# Mutating an antibody Fv against a BrnT family toxin

The target is a BrnT family toxin: MLINSIIWLSDIIDKLEKKHAVTTNDVENIFKDLPVFHRIERGKVKGEHVYRALGRTDSGRYLVVFFIYKRTHEALVISARDMTEKEKKIYAKRK

The starting Fv, with heavy chain (HC) and light chain (LC) each numbered sequentially: VH: QVQLVQSGAEVKKPGASVKVSCKASGYTFTGYIINWMRQAPGQGLEWMGWISPDNQDTTYADKFQGRVTFTLDTSISTAYMELSRLRSDDTAVYYCARSHNFRAILGFDKWGQGTLVTVSS VL: DVVMTQSPLSLPVTLGQPASISCRSSQSLLFGNGINLLHWYLQKPGQSPQLLIYLADDRYWGVPDRFSGSGSGTDFTLKISRVEAEDVGVYYCMQSLQEPHTFGQGTKLEIK

The two are predicted to dock like this:
């Protein structure tokens, strides 16, 4: 999957920092380091889809990032959090 | 400043059609989905469907399929909702609202002021 | 269709006291094992709805921190820690997991 850039909404930036201690730099780190992508919608769905990216930051933190994949190949980030243990196992298998 | 400004109130007879406009300003029109809702007097909100200004895709709630049409004029950043074969139970306030995608994953963050459509015999 | 059920439908509250509104869905709103597609709106008297909370617990820009959302799956709650006069209106939950997107019946909050 090609990601040209990340679209940041200011209220999403604030929420990621306050609720999860996740910075824009943390998210940008995982997109640069070949994350594992999954499309969340199943079956036939119109429009721009929601994906998740599983990745690690430079500091070794395991993140999952939820985003809308725009037709421009931009990622509109909507949420991010630490991986669960199950998600870490999925990440390790595909990495 | 993001705004959605709708056309004025309308009074129609049963069997007629109505076309409500929703003019967007303060943001990139093609970057957001336009959704339509209605609210009958003293009642809750009902989603009617959406149109994408980016690629002209539409979805209509099954209840309105065959009677409603969403259109656009991107040159003036305006969306339209046309409802045909009006009945008295179509009397409602009609709202446009924007969402970031078809699934409204961040909700409807901006709404028009509403357009009262009254259908009376 | 996903049925959204709010309770109570009428909520008289003393100024300065807390308020709590329940929203239940007929099926789980959990999407991608990490986000709940549940949103809260306030419709003040004579106005269009305004977004308060998206994704179950995220406050929209400019919404006071006395508003909070919680819940996951099928059960969700909107709380107001100290009700102010400007909080009067009808509160709606909405699911956006499936089309048609559906709203709860509304909860009318009034100062008693």
């Amino acid at each position: 999957m090609l990601i040209n850039s990340i679209i940041w909404l200011s209220d999403i930036i604030d929420k990621l920092e306050k609720k999860h201690a996740v910075t824009t730099n943390d998210v940008e780190n995982i997109f640069k380091d070949l994350p594992v992508f999954h499309r969340i919608e199943r079956g036939k769905v119109k429009g721009e889809h929601v994906y998740r990216a599983l990745g690690r930051t430079d500091s070794g933190r395991y993140l999952v990032v939820f985003f809308i994949y725009k037709r421009t190949h931009e990622a509109l980030v909507i949420s991010a959090r630490d991986m669960t243990e199950k998600e870490k196992k999925i990440y390790a298998k595909r990495k | 400043q993001v705004q959605l400004v709708q056309s004025g109130a309308e009074v129609k007879k049963p069997g007629a059609s109505v076309k409500v406009s929703c003019k967007a300003s303060g943001y990139t029109f093609t970057g957001y989905i336009i959704n339509w809702m209605r609210q009958a007097p003293g009642q809750g909100l009902e989603w009617m469907g959406w149109i994408s200004p980016d690629n002209q895709d539409t979805t209509y709630a099954d209840k309105f399929q065959g009677r409603v049409t969403f259109t656009l004029d991107t040159s003036i950043s305006t969306a339209y909702m046309e409802l045909s074969r009006l009945r008295s139970d179509d009397t409602a306030v009609y709202y446009c609202a924007r969402s970031h995608n078809f699934r409204a994953i961040l909700g409807f963050d901006k709404w028009g002021q509403g357009t009262l459509v009254t259908v009376s015999s | 269709d996903v049925v959204m059920t709010q309770s109570p439908l009428s909520l008289p509250v003393t100024l300065g006291q807390p308020a709590s509104i329940s929203c239940r869905s007929s099926q789980s709103l959990l999407f991608g094992n990490g986000i709940n597609l549940l949103h809260w709106y306030l419709q003040k008297p004579g106005q269009s709805p305004q977004l308060l909370i998206y994704l179950a617990d995220d406050r929209y820009w400019g919404v006071p921190d006395r508003f909070s959302g919680s819940g996951s799956g099928t059960d969700f709650t909107l709380k107001i820690s100290r009700v102010e006069a400007e909080d009067v209106g009808v509160y709606y939950c909405m699911q956006s997991l499936q089309e048609p997107h559906t709203f709860g019946q509304g909860t009318k909050l009034e100062i008693k």

All structures and binding outcomes here are predictions, with no experimental measurements behind them.

## 1. HC N101F

HC N101F ranks lower than the starting design. The original asparagine, in CDR-H3, rests against I68 on a target strand. Phenylalanine might seem a natural partner for isoleucine, but the mutant cannot be placed reliably on the target, so its contacts offer no explanation.

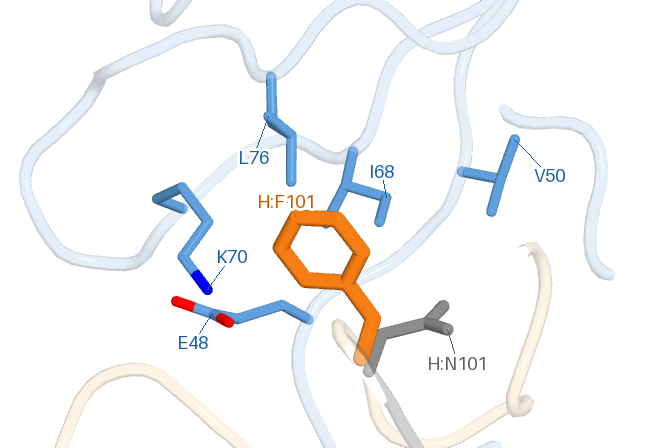
HC N101F is laid onto the earlier pose near target V50, I68 and L76, with the old side chain gray, the new one orange and target residues blue. The close-ups each come from a single predicted structure, whose polar contacts are dashed; some don't hold up in repeat predictions, and the text doesn't count them.

## 2. HC N55F/N101W

The calculation strongly disfavors HC N55F/N101W. Before the change, HC N55 in CDR-H2 only grazes target R71, and HC N101 meets target I68. Both small amides become large aromatics, and the binding geometry becomes uncertain. Neither mutation can be blamed individually.

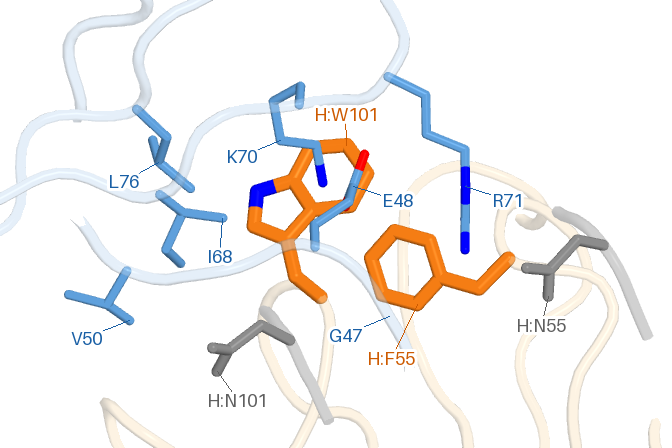
HC N55F/N101W is overlaid on the earlier pose beside target E48, I68, K70 and R71.

## 3. LC Y54I

LC Y54I comes out far behind the starting design. This framework tyrosine hydrogen-bonds to D11 and leans against I12, both on a target helix. Isoleucine is hydrophobic but lacks the hydroxyl and the reach of the ring. No dependable pose emerges, though this single mutation suggests that the tyrosine's contacts matter.

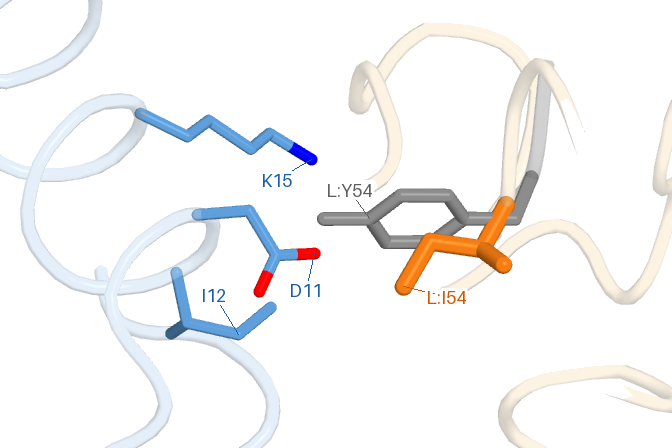
LC Y54I is shown with target D11, I12 and K15.

## 4. LC F31S/D58W

By the score, LC F31S/D58W is greatly inferior. LC F31 in CDR-L1 ordinarily covers target I40, E41 and V50, while LC D58 in CDR-L2 lies against target K15 and forms a salt bridge with K19. The mutant's placement is unresolved. Losing the aromatic cover, the negative charge beside the lysines, or both could account for the drop.

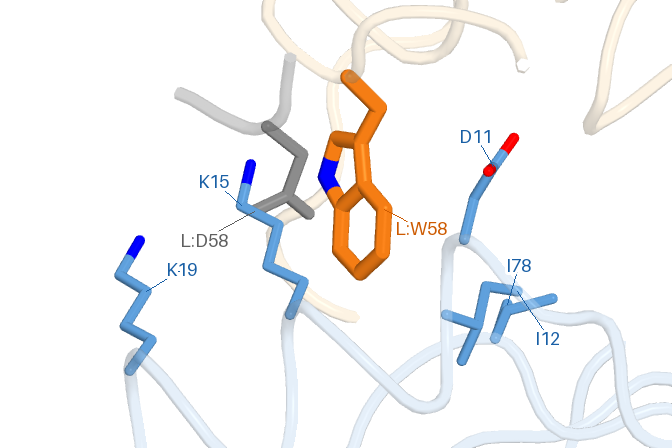
LC D58W appears among target D11, I12, K15, K19 and I78.

## 5. HC N101S/I105F

HC N101S/I105F is computed to be unfavorable. In the starting CDR-H3, HC N101 touches target I68, and HC I105 fits against the hydrophobic strand residues V50, I68 and I78. A rigid ring may suit that patch less well than a branched side chain, but the model gives no trustworthy pose, and the serine could also contribute.

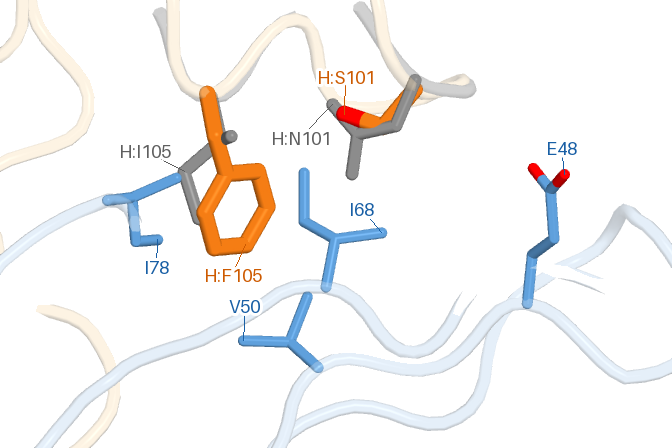
HC N101S/I105F is drawn with target E48, V50, I68 and I78.

## 6. HC N101Y/F102K

HC N101Y/F102K ranks about level with the start, which remains the best design so far. HC Y101 keeps the contact with target I68, reaches E48 and V50, and hydrogen-bonds to the E48 backbone. HC K102 trades the phenylalanine's packing against target E41, V45, K46 and G47 for a hydrogen bond to the K46 backbone.

Meanwhile, HC W50 and HC T58 lose their contacts with target K46, so gains and losses may cancel. An aromatic residue can apparently fit at HC 101 in this setting, which makes size alone a poor explanation for the earlier results there.

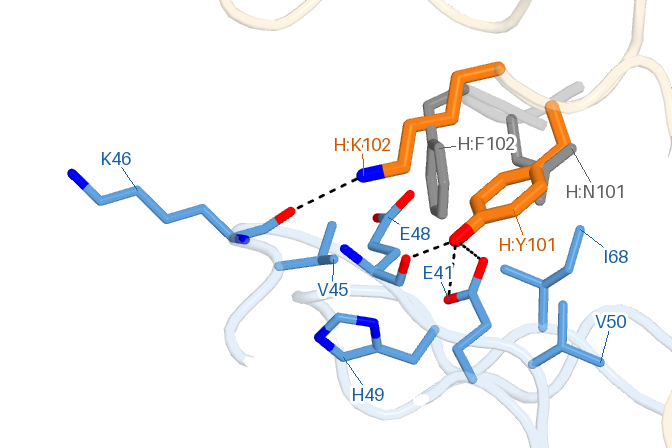
HC N101Y/F102K is shown with target E41, K46, E48, V50 and I68.

## 7. HC S52D/LC I35F

The calculation strongly favors HC S52D/LC I35F, making it the best design so far. In CDR-H2, HC S52 has no lasting target contact, whereas aspartate forms a salt bridge with target R71. In CDR-L1, LC I35 reaches only target F66, while phenylalanine extends across I78 and S79 too. HC F102 also picks up target H49.

Charge pairing and broader coverage of the strands are both plausible benefits, but their shares cannot be separated. Both mutations are carried forward.

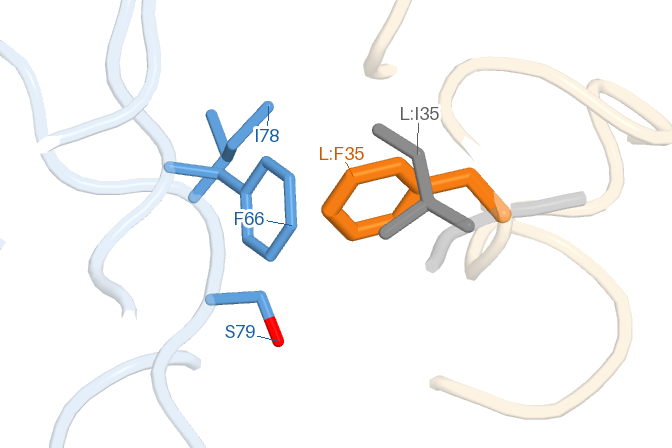
LC I35F is drawn beside target F66, I78 and S79.

## 8. HC R103N/LC D57E

HC R103N/LC D57E ranks lower than the best design so far. HC R103 in CDR-H3 lies along target E41 and pairs with its charge; asparagine offers only a hydrogen bond. In CDR-L2, LC E57 preserves the aspartate's salt bridge to target K19, but neighboring LC D58 loses its own. HC I105 also loses contact with target I68 and I78. The cost may therefore extend beyond the mutated residues.

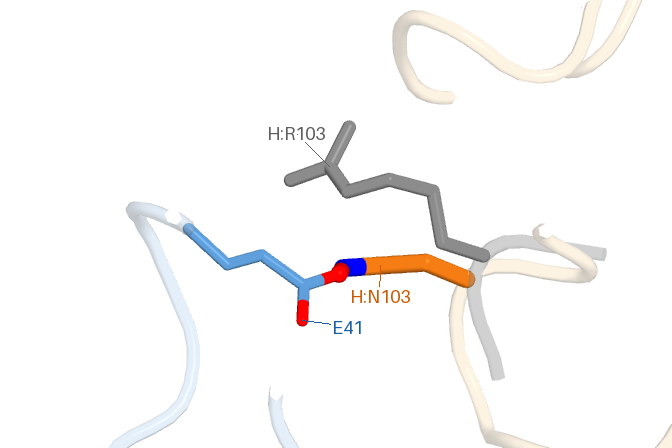
HC R103N is shown with target E41.

## 9. HC D54E/R103L

HC D54E/R103L falls far behind in the prediction. Glutamate at HC 54 in CDR-H2 still touches target R71 but no longer makes the aspartate's salt bridge, a reminder that conserving charge need not conserve geometry. Leucine at HC 103 gives up both the packing and the salt bridge with target E41. The lost charge pairs are a likely cause, in unknown proportions.

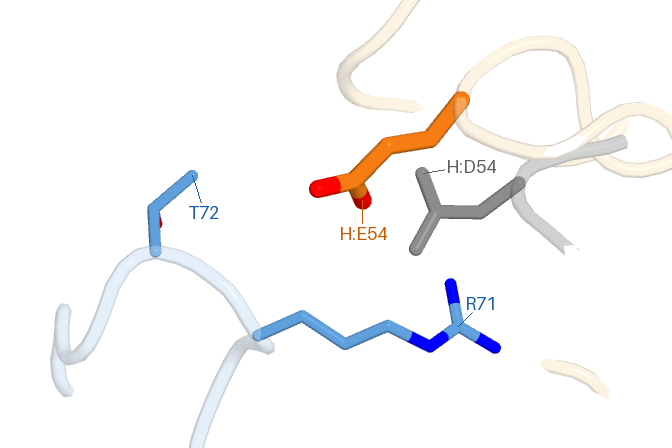
HC D54E appears next to target R71 and T72.

## 10. HC T58W/LC F35L

HC T58W/LC F35L is inferior by the score. HC T58 in CDR-H2 makes a backbone hydrogen bond to target K46, whereas tryptophan finds no consistent partner. Leucine at LC 35 retains target F66 but loses I78 and S79, resembling the original isoleucine. A new backbone hydrogen bond from LC N33 to target R81 seems insufficient to compensate.

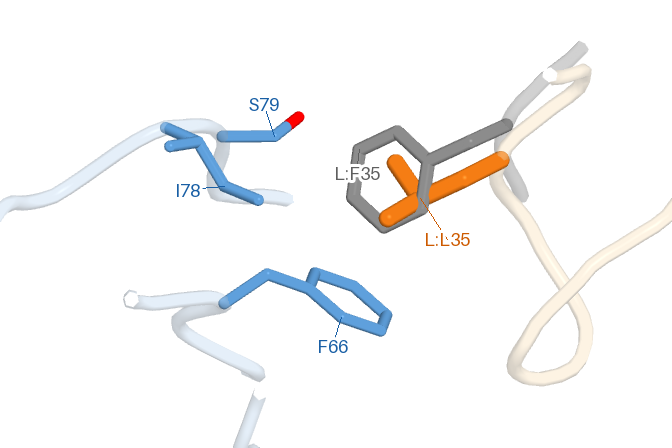
LC F35L is shown against target F66, I78 and S79.

## 11. HC I105A/L106W

HC I105A/L106W is computed to be highly unfavorable. These CDR-H3 neighbors normally share the hydrophobic patch, with HC I105 on target V50, I68 and I78, and HC L106 on I78. Alanine could leave a hollow and tryptophan could crowd the site, but both ideas remain conjecture because the mutant has no well-defined placement.

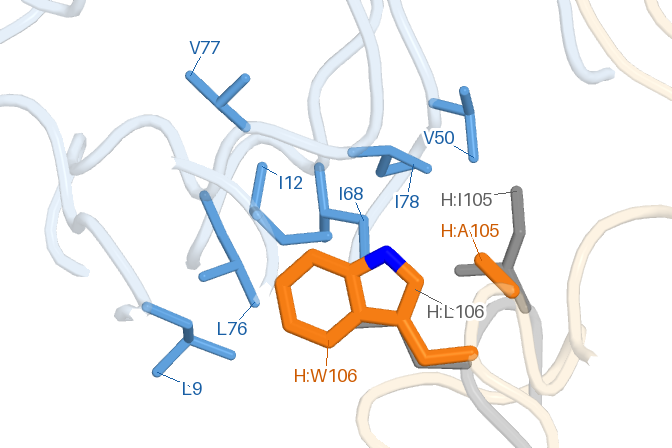
HC I105A/L106W is drawn among target L9, V50, I68, L76 and I78.

## 12. HC F102S

HC F102S comes out ahead and joins the best design so far. Just before this change, the CDR-H3 phenylalanine contacts target E41, K44, G47 and H49. Serine instead hydrogen-bonds to the backbone of target K46. The gain belongs to this mutation alone, and suggests that a small polar group suits this charged loop better than a ring. Lysine makes a similar bond in mutant 6, where the accompanying mutation obscures its effect.

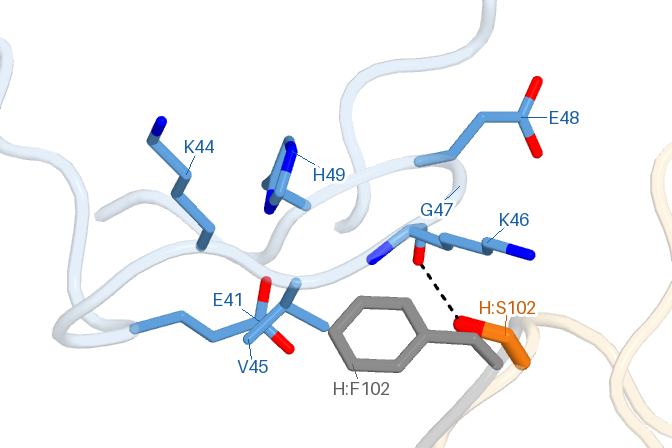
HC F102S is shown with target E41 and the stretch from K44 to H49.

## 13. HC D54Y/LC G34E

HC D54Y/LC G34E is superior by the score, and both mutations are kept. Tyrosine at HC 54 replaces the salt bridge to target R71 with packing, while HC D52 remains available to pair with that charge. In CDR-L1, LC G34 has no stable contact, but glutamate lies against target F66 and forms a salt bridge with R81. The contact between LC F35 and target I78, seen in mutant 7, also registers anew.

The gain could come from either site. It does suggest that a salt bridge from HC 54 is dispensable in this combination.

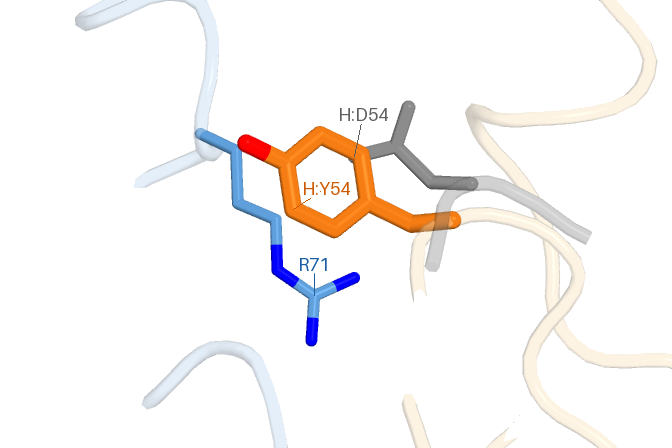
HC D54Y is drawn beside target R71.

## 14. HC G31A/LC F35N

The calculation disfavors HC G31A/LC F35N. Alanine in CDR-H1 preserves the glycine's backbone hydrogen bond to target K70. Asparagine at LC 35 loses target F66 and only brushes I78 and S79, although LC E34 gains packing against target R81. Loss of the ring is the likelier cause, in keeping with mutant 10, but neither mutant isolates it.

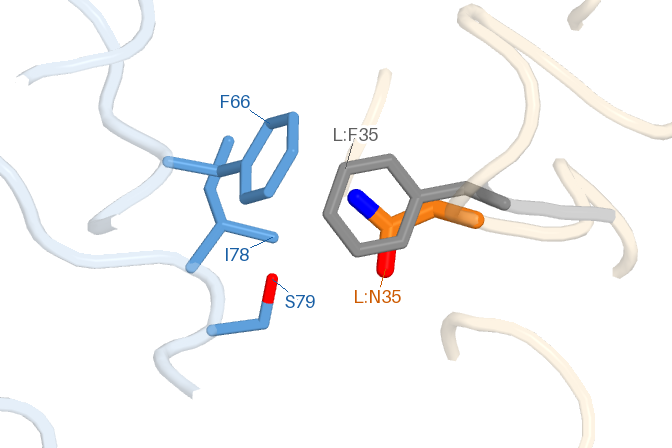
LC F35N appears with target F66, I78 and S79.

## 15. LC E34Q

LC E34Q leaves the ranking essentially unchanged, so glutamate stays. Glutamine keeps the contact with target F66 and replaces the salt bridge to R81 with a hydrogen bond. Side-chain length and a polar tip may matter more here than formal charge.

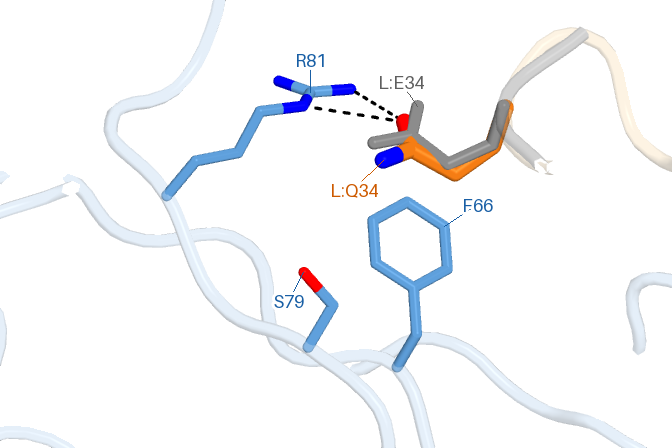
LC E34Q is shown with target F66, S79 and R81.

## The best design and what the target wants

The best design overall is mutant 13, which carries HC S52D/D54Y/F102S and LC G34E/I35F and ranks far higher than the start, with a confidently predicted interface: VH: QVQLVQSGAEVKKPGASVKVSCKASGYTFTGYIINWMRQAPGQGLEWMGWIDPYNQDTTYADKFQGRVTFTLDTSISTAYMELSRLRSDDTAVYYCARSHNSRAILGFDKWGQGTLVTVSS VL: DVVMTQSPLSLPVTLGQPASISCRSSQSLLFGNEFNLLHWYLQKPGQSPQLLIYLADDRYWGVPDRFSGSGSGTDFTLKISRVEAEDVGVYYCMQSLQEPHTFGQGTKLEIK

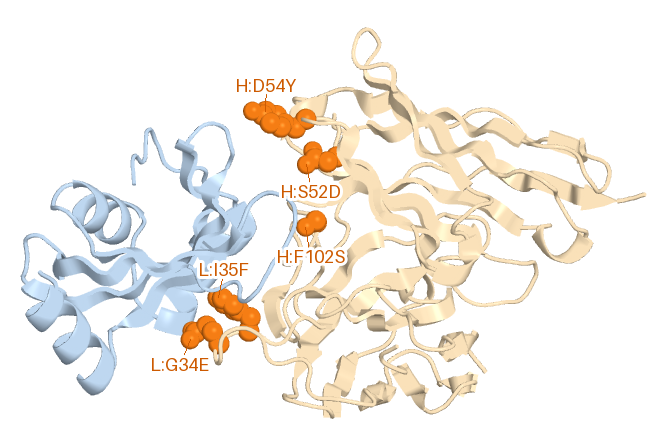
The final complex is shown with the target pale blue, the binder pale orange and side chains that differ from the start as orange spheres.

The predictions favor hydrophobic coverage of the target's strands around V50, F66, I68 and I78, supplied by aliphatic HC I105 and L106 and aromatic LC F31 and F35. Around that patch, they favor complementary charges: HC D52 for target R71, HC R103 for target E41, and LC D57 and D58 for the target helix bearing K15 and K19. They also favor tyrosine at LC 54 beside target D11 and I12, and serine at HC 102 for the target K46 backbone. Tyrosine fits at HC 54 against target R71, and either glutamate or glutamine serves at LC 34 beside target R81.

The clearest changes to avoid are isoleucine at LC 54 and phenylalanine at HC 101, where asparagine remains a sound choice. With less certainty, because the evidence comes from paired mutations, the predictions also argue against removing the rings at LC 31 and 35, neutralizing HC R103 or LC D58, and greatly resizing HC I105 and L106.